# Fitting a Small Protein to a Greasy, Charged Surface

The target was UPF0301 protein D6722_08995 from Bacteroidota; the chain used here may be only one domain of it. The site posed a mixed chemical problem. Leucines, valines, phenylalanines and prolines offered greasy ground, but charged Glu55, Glu74 and Arg91 sat among them, and stretches of backbone were open to hydrogen bonding. A binder had to bury oily side chains while still satisfying the polar groups.

Target sequence: MVTSSYLPQAGRFLISEPFMQDENFQRTVVLLVEHGEQGSLGFVLNRRLQVRIGEVVEDLLGADLPVFLGGPVEPNTLHFVHTFGELPGARPVYEGLFWGGDFESLKQLARAGHLQEENILFFIGYSGWSPGQLDGELKRKSWIIAPENMDFVFEYDPPKLWRDLLQSLGEKYRILSNYPQDPRLN

The binder was a 69-residue miniprotein. An N-terminal loop, a first helix and a loop after the second helix supplied most of its contacts.

Starting binder sequence: QPQIKLSPEAFIRMLKRIARSVSKKLEATFEMLAEGRWRVPAKGENKDVDTLFSLLREYFSSIIFEFER

Modelled complex:
Amino acid sequence: MVTSSYLPQAGRFLISEPFMQDENFQRTVVLLVEHGEQGSLGFVLNRRLQVRIGEVVEDLLGADLPVFLGGPVEPNTLHFVHTFGELPGARPVYEGLFWGGDFESLKQLARAGHLQEENILFFIGYSGWSPGQLDGELKRKSWIIAPENMDFVFEYDPPKLWRDLLQSLGEKYRILSNYPQDPRLN
Amino acid sequence: QPQIKLSPEAFIRMLKRIARSVSKKLEATFEMLAEGRWRVPAKGENKDVDTLFSLLREYFSSIIFEFER
Repeated sequence: MVTSSYLPQAGRFLISEPFMQDENFQRTVVLLVEHGEQGSLGFVLNRRLQVRIGEVVEDLLGADLPVFLGGPVEPNTLHFVHTFGELPGARPVYEGLFWGGDFESLKQLARAGHLQEENILFFIGYSGWSPGQLDGELKRKSWIIAPENMDFVFEYDPPKLWRDLLQSLGEKYRILSNYPQDPRLN
Repeated sequence: QPQIKLSPEAFIRMLKRIARSVSKKLEATFEMLAEGRWRVPAKGENKDVDTLFSLLREYFSSIIFEFER
């Protein structure tokens, strides 16, 4: 039995193992945006909310874009992951990928029609790990770590992401990707 | 990093739209509870309320916990 050969790092994915019991993370893919001695921060990529960003934030009406449930922490907060390196205050995840930044500047990009599904994701709430917490979960094999890959960040179909990302890691993980999500389903 | 917080009104509007995506009945159930005009039914007392909390609990466990108090 082989765990993922990747260590946790900003830009990498946490893929929940098939039998994950935590309801907040069953069949999820988390993009880590920060990882260090102070803990980790990430956003769930594949739990799409049935709202558009302009329905939640009027100032972003010019961007007809989906909103995702980034995690269970502070569900009244808005976050974004994007490719605008020029956005003031944006924090790098890795080359070409950023999170956060000046909201007034983001609104100007929205008014100019620059925000599109290929360059920004919006999240309500976030996923957080205290120092040592993620390491413990990895020792218990709760997560499989996948390397950086921009193709899985933007415009990916949420229902397919968990399975397809697992399959991208090789034949062992391809077998795991076929486990049923709900045992009551056919 | 400074957080962008939704106003209480925007947050309630978001939850209402999520309930509507399932059905108009769940939207109406949410509106009735959000108005605060009556006690939140206990689990099993109202199937529409049970369905609404099941939906919200999947994504908003901290908020559902507040509703159930």

Every structure and every effect on binding described here was computed; nothing was measured at the bench. Each design below carried one or more mutations and was compared with the current lead, the best design up to that point.

## Proline in place of Met32, leucine in place of Gly36, proline in place of Ser61

Against the target, the variant with all three mutations was predicted to perform better than the starting design, and it became the current lead. Residue 32, in a strand, touched nothing on the target before or after. In the loops, Leu36 gained packing on the target's Pro75, and Pro61 settled against Asn24, which Ser61 had only grazed. The neighboring Ser62 also gained a hydrogen bond to the backbone of Pro72. Added nonpolar surface may have helped, but the three changes were not separated.

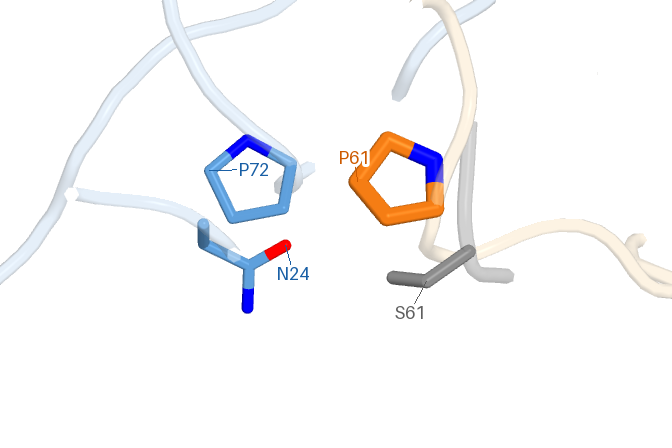
Proline (orange) in place of the binder's Ser61 (gray), with the target's Asn24 and Pro72 in blue. Dashes in these pictures mark polar contacts in a single prediction; the text goes by what most predictions agree on, which may be fewer bonds.

## Glutamate in place of Arg57, phenylalanine in place of Tyr59, tyrosine in place of Ile63

The predicted effect of this trio on affinity was strongly detrimental, so the current lead stayed. At the end of the second helix, Arg57 had formed a salt bridge with the target's Glu23; Glu57 had no steady partner. Phe59 moved from Leu49 and Leu69 to Glu74 and Pro75, and Tyr63 lost the packing Ile63 had on Pro75. Swapping a positive charge for a negative one near Glu23 probably hurt, though the other two mutations may share the blame.

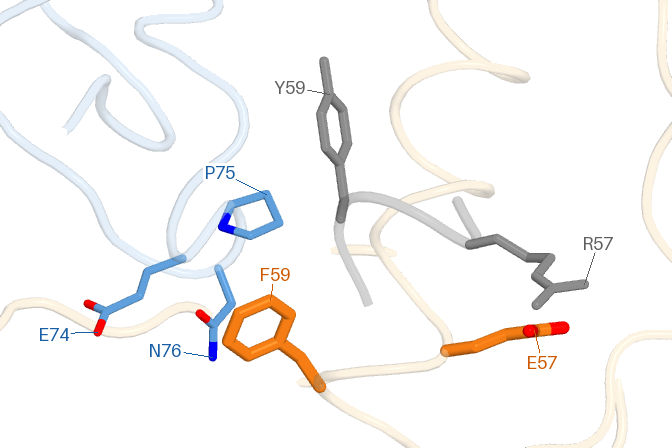
Phenylalanine in place of Tyr59 and glutamate in place of Arg57, with the target's Glu74, Pro75 and Asn76.

## Arginine in place of Ile4, aspartate in place of Pro61, arginine in place of Ile63

Together these mutations probably impair binding badly, according to the prediction, and the current lead was kept. Ile4, in the N-terminal loop, had packed among the target's Leu78, Phe80 and Phe103, while its backbone hydrogen-bonded to that of Leu78. Pro61 had rested on Asn24 and Ile63 on Pro75. With the variant, the model could not place the binder reliably. Charge in place of three nonpolar side chains is a likely cause, but the share of each is unknown.

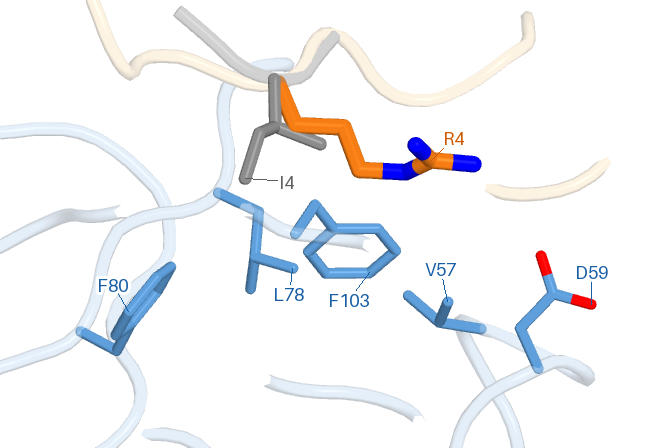
Arginine in place of Ile4, with the target's Val57, Asp59, Leu78, Phe80 and Phe103.

## Tyrosine in place of Phe11

With this single mutation, the predicted verdict for binding was severe impairment, and the current lead did not change. Phe11, on the first helix, had made only light contact with the target's Pro75 and Asn76. Tyrosine keeps the aromatic ring and adds a polar hydroxyl, yet the modelled binder no longer had a dependable position. Such slight contacts do not explain so large an effect.

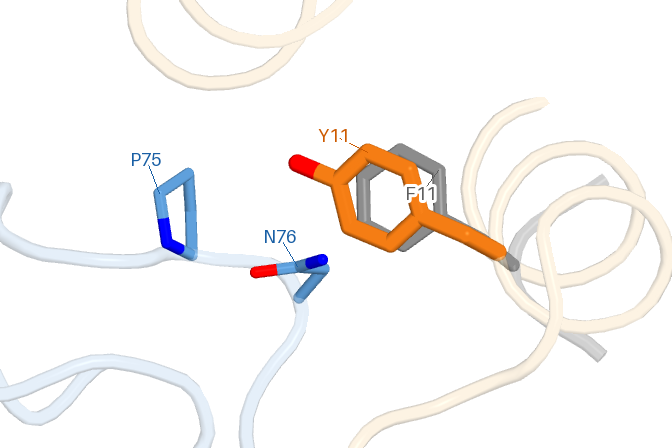
Tyrosine in place of Phe11, with the target's Pro75 and Asn76.

## Glutamate in place of Lys5

Introducing this mutation was predicted to leave binding about steady, and the current lead was retained. Lys5, in the N-terminal loop, had brushed the target's Asn76 and Thr77, and Glu5 did the same. Neither neighbor carries a charge, which may be why reversing the sign mattered little. A few contacts shifted elsewhere: Phe60 traded Leu69 for Pro75, for example, and Leu36 came away from Pro75.

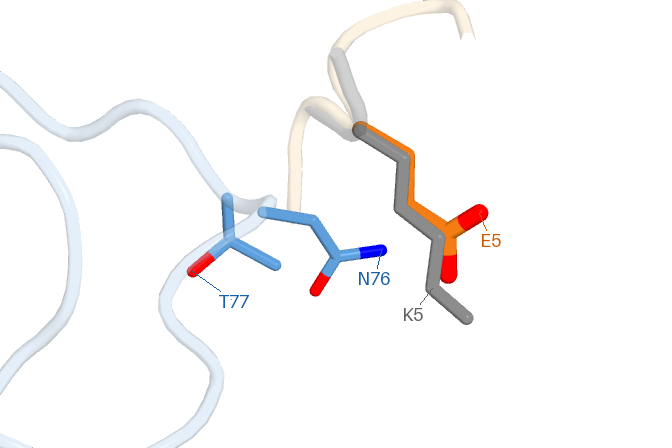
Glutamate in place of Lys5, with the target's Asn76 and Thr77.

## Tryptophan in place of Phe60

For the target, this mutation was predicted to be unfavorable, and the current lead remained in place. Phe60, in the loop after the second helix, had packed on the target's Leu69; Trp60 lay against Asn76 instead. Ile18 gained contacts with Leu49 and Val51, but Leu36 left Pro75, Pro61 left Asn24, and Ser62 lost its hydrogen bond to the backbone of Pro72. The bulkier ring probably did not suit the space phenylalanine had used.

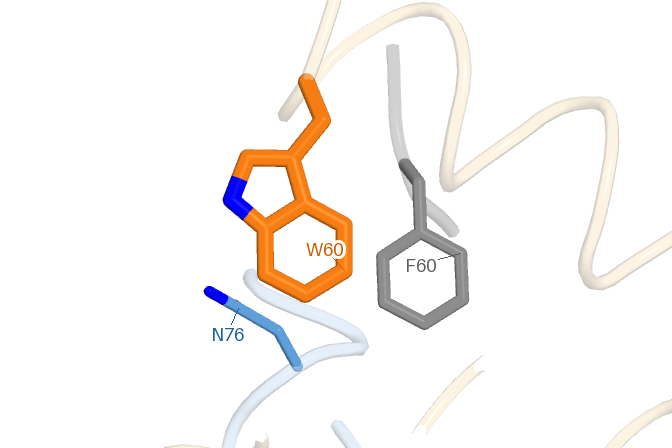
Tryptophan in place of Phe60, with the target's Asn76.

## Lysine in place of Phe60

Against the target, this variant was predicted to perform far worse than the current lead, which was kept. The same position now received a flexible, positively charged chain instead of an aromatic ring, and the model lost confidence in where the binder sat. Lysine is a poor substitute for phenylalanine beside a nonpolar residue such as the target's Leu69, which probably contributed.

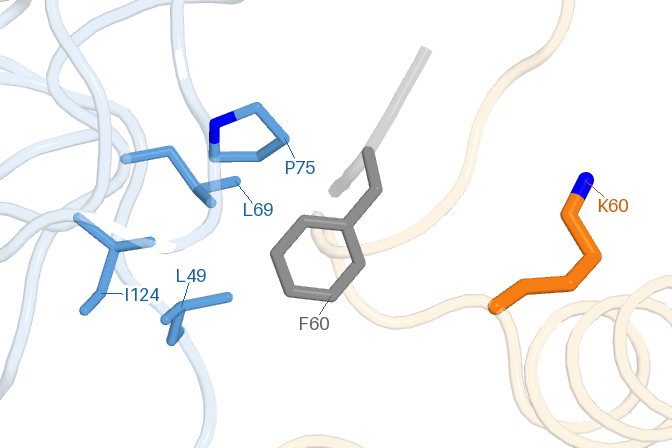
Lysine in place of Phe60, with the target's Leu49, Leu69, Pro75 and Ile124.

## Asparagine in place of Met14, valine in place of Tyr59, leucine in place of Ile63

The combined effect on predicted affinity was heavily detrimental, leaving the current lead as it was. Met14, on the first helix, had packed on the target's Val51 and Val56, Tyr59 on Leu49 and Leu69, and Ile63 on Pro75. None of the replacements had a trustworthy modelled position. Polar asparagine is an unlikely match for two valines, but this design could not show which mutation mattered most.

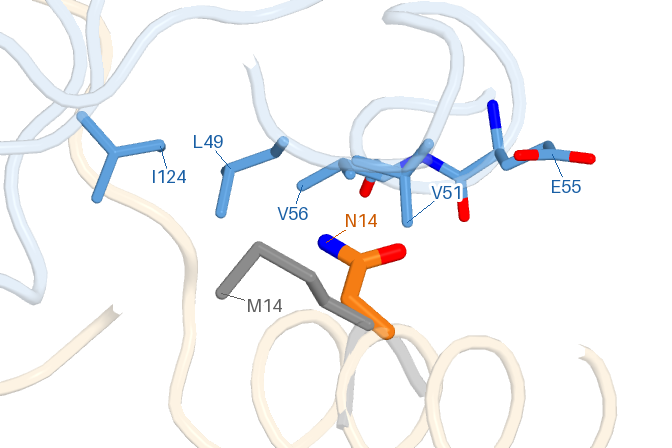
Asparagine in place of Met14, with the target's Leu49, Val51, Glu55, Val56 and Ile124.

## Leucine in place of Gln1

This mutation probably makes little difference to binding, by the prediction, and the current lead stood. At the start of the chain, Gln1 had packed on the target's Arg91 and Trp99. Leu1 kept Trp99 and added Leu41 and Tyr126, while the binder's Pro2 took up contact with Arg91. The site may accept either side chain because both found neighbors to lie against.

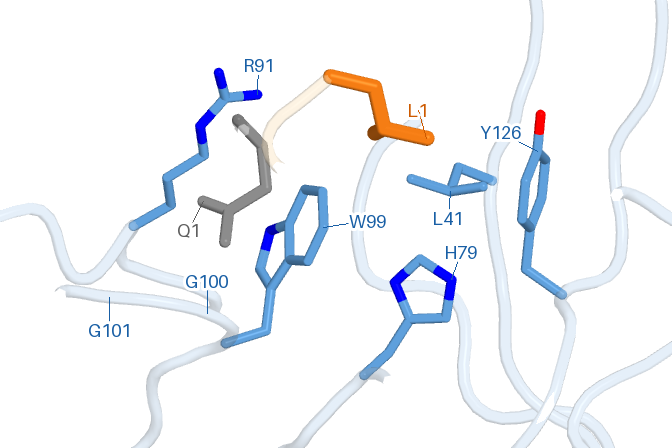
Leucine in place of Gln1, with the target's Leu41, His79, Arg91, Trp99, Gly100, Gly101 and Tyr126.

## Glutamate in place of Gln3

When this mutation was introduced, the predicted verdict was essentially no change, so the current lead carried on. Gln3, in the N-terminal loop, had hydrogen-bonded to the target's Glu74. Glu3, with a negative charge, formed a salt bridge with Arg91 instead. One polar interaction probably made up for the other.

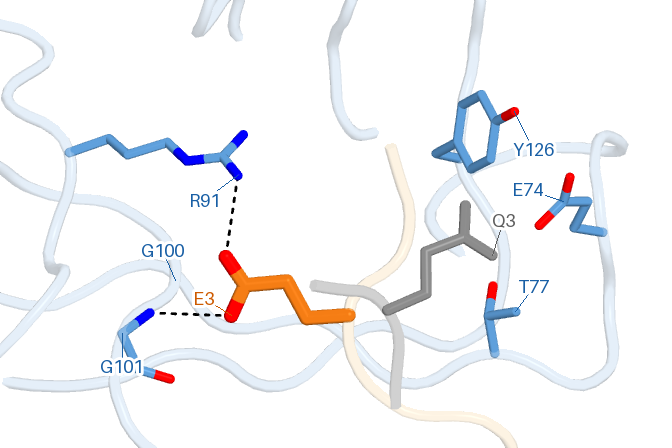
Glutamate in place of Gln3, with the target's Glu74, Thr77, Arg91, Gly100, Gly101 and Tyr126.

## Methionine in place of Ala10, tyrosine in place of Met14, glutamate in place of Arg17

Introducing these three mutations was predicted to give much looser binding, and the current lead was unchanged. All three lie on the first helix. Ala10 had lightly touched the target's Val56, Met14 had packed on Val51 and Val56, and Arg17 had paired with Glu55 in a salt bridge. The variant's placement was too uncertain to read new contacts. Glutamate at 17 would set like charges near each other, a plausible but unisolated cause.

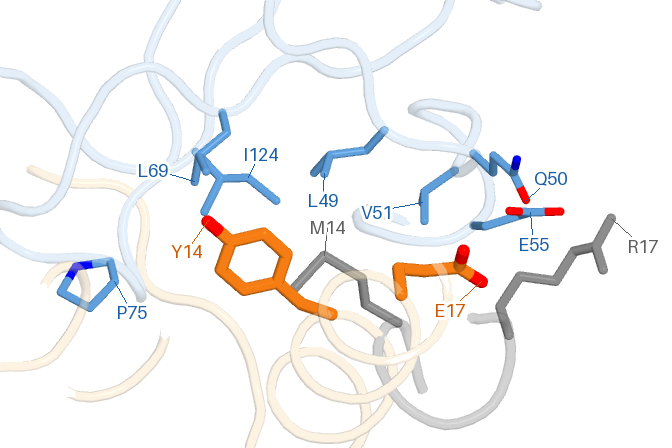
Tyrosine in place of Met14 and glutamate in place of Arg17, with the target's Leu49, Gln50, Val51, Glu55, Leu69, Pro75 and Ile124.

## Serine in place of Met14

For the target, this lone mutation was predicted to be highly unfavorable, and the current lead held. Here position 14 was tested by itself. Met14 had covered the target's Val51 and Val56; serine is short and polar, and the model found no reliable placement for the binder. Loss of nonpolar bulk is the likely reason.

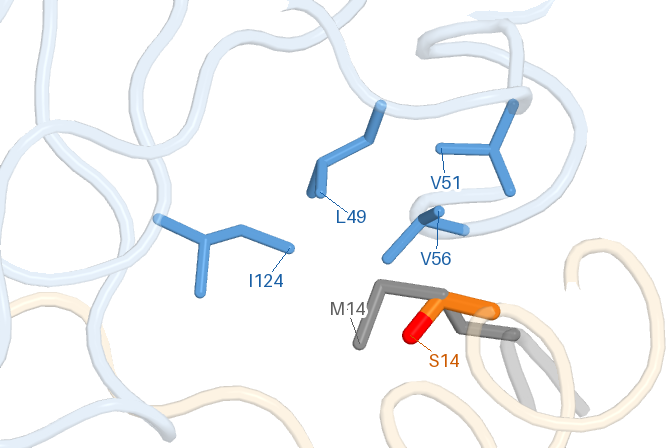
Serine in place of Met14, with the target's Leu49, Val51, Val56 and Ile124.

## Glycine in place of Ala34

Against the target, this variant was predicted to perform better than the current lead, and it took over that role. Residue 34 sits in a strand and touched nothing on the target in either form. Elsewhere, Ala10 now packed on Val56 and Phe60 on Pro75, while Pro61 moved from Asn24 to Pro72. The contacts do not show how glycine brought this about.

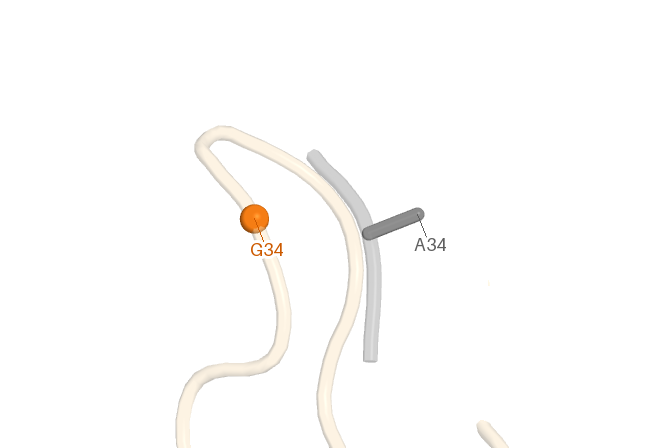
Glycine in place of Ala34, a position with no target residue close enough to be drawn.

## Arginine in place of Gln3, tryptophan in place of Ala10, tyrosine in place of Arg13

The trio's predicted effect on affinity was strongly detrimental, and the current lead kept its place. Gln3 had hydrogen-bonded to the target's Glu74, Ala10 had packed on Val56, and the side chain of Arg13 had hydrogen-bonded to the backbone of Glu55 and Val56. No replacement had a confident position. A large tryptophan where small alanine had fitted may have clashed, but the mutations were not tested apart.

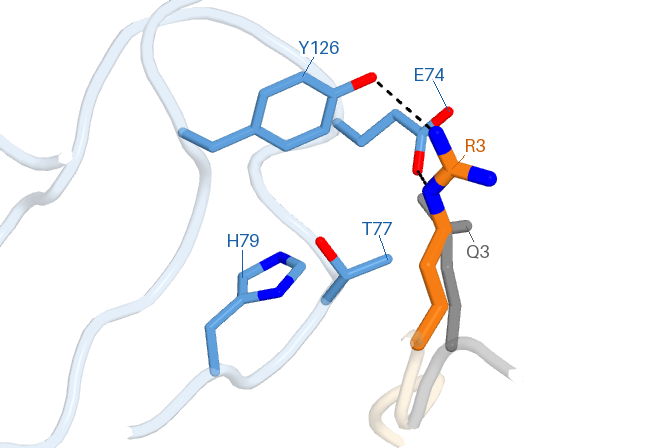
Arginine in place of Gln3, with the target's Glu74, Thr77, His79 and Tyr126.

## Phenylalanine in place of Leu36

This mutation probably makes almost no difference to binding, the prediction suggested, and the current lead stayed. Leu36, in a loop, had packed on the target's Pro75 and Asn76, and Phe36 packed on the same pair. Both side chains are nonpolar, which probably explains the similar result.

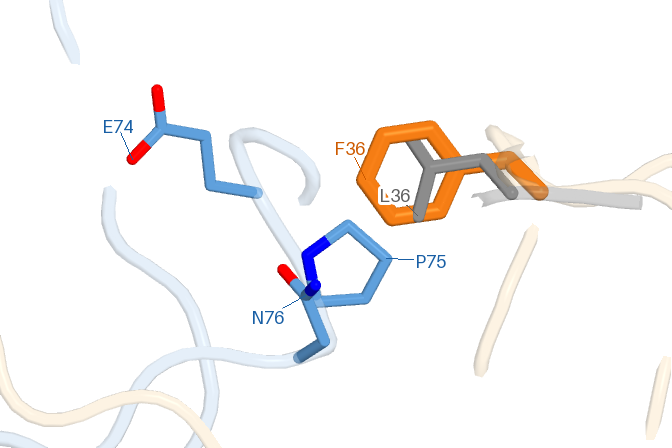
Phenylalanine in place of Leu36, with the target's Glu74, Pro75 and Asn76.

## Glutamine in place of Glu35, histidine in place of Tyr59, lysine in place of Pro61

With these mutations introduced together, the predicted verdict was impairment, and the current lead was retained. Residue 35 had no steady target contact in either form. His59 kept Leu49 and gained a hydrogen bond to Gln50, but lost Leu69. Lys61 left Pro72 for Glu23 and Asn24, close to the target's Arg47. That nearness of like charges may have cost something, though the loss cannot be assigned to one mutation.

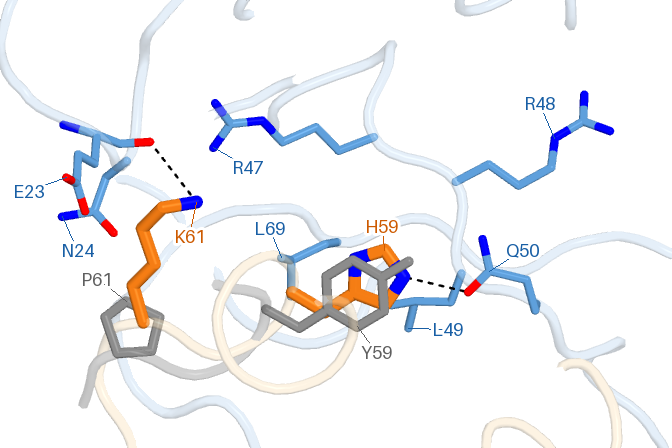
Histidine in place of Tyr59 and lysine in place of Pro61, with the target's Glu23, Asn24, Arg47, Arg48, Leu49, Gln50 and Leu69.

## The final design

The best design overall carried Pro32, Leu36, Pro61 and Gly34. It was predicted to bind far better than the starting design, with a confidently modelled interface.

Final binder sequence: QPQIKLSPEAFIRMLKRIARSVSKKLEATFEPLGELRWRVPAKGENKDVDTLFSLLREYFPSIIFEFER

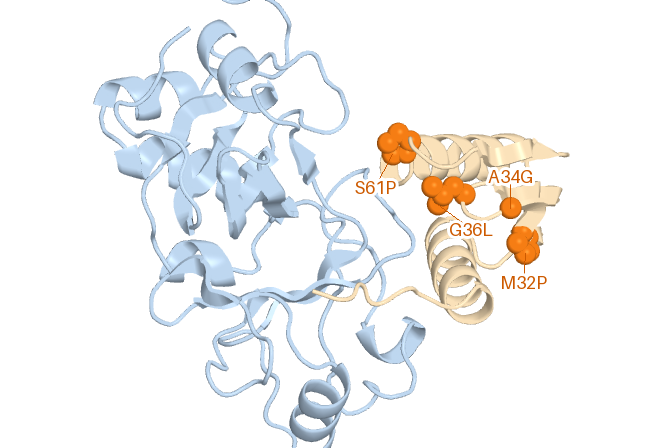
The whole final complex, with the target in pale blue, the binder in pale orange and the side chains that differ from the start as orange spheres.

## What this target wants from a binder

The predictions favor a nonpolar core. Position 14 calls for methionine against Val51 and Val56: serine alone was enough to spoil the prediction, and designs with asparagine or tyrosine there also failed, though in company. Position 60 favors phenylalanine over tryptophan, and far more over lysine. Position 11 also favors phenylalanine over tyrosine, for reasons the contacts leave open. At position 36, leucine and phenylalanine served about equally well beside Pro75.

Around that core, the lead kept Ile4 among Leu78, Phe80 and Phe103, Tyr59 on Leu49 and Leu69, and Ile63 on Pro75. It also kept Arg17 paired with Glu55, and Arg13 bonded to nearby backbone. Replacing these is predicted to be risky, but they were changed only in combination, so their individual weight is uncertain. The same doubt covers proline at 61, where aspartate and lysine appeared only in weaker groups.

The N-terminal edge looked more forgiving: leucine at 1, glutamate at 3 and glutamate at 5 each left the prediction about level. What the predictions advise against is a polar or charged side chain in place of Met14 or Phe60. Finally, Gly34 shows that a residue away from the interface can still matter, even when the contacts do not say why.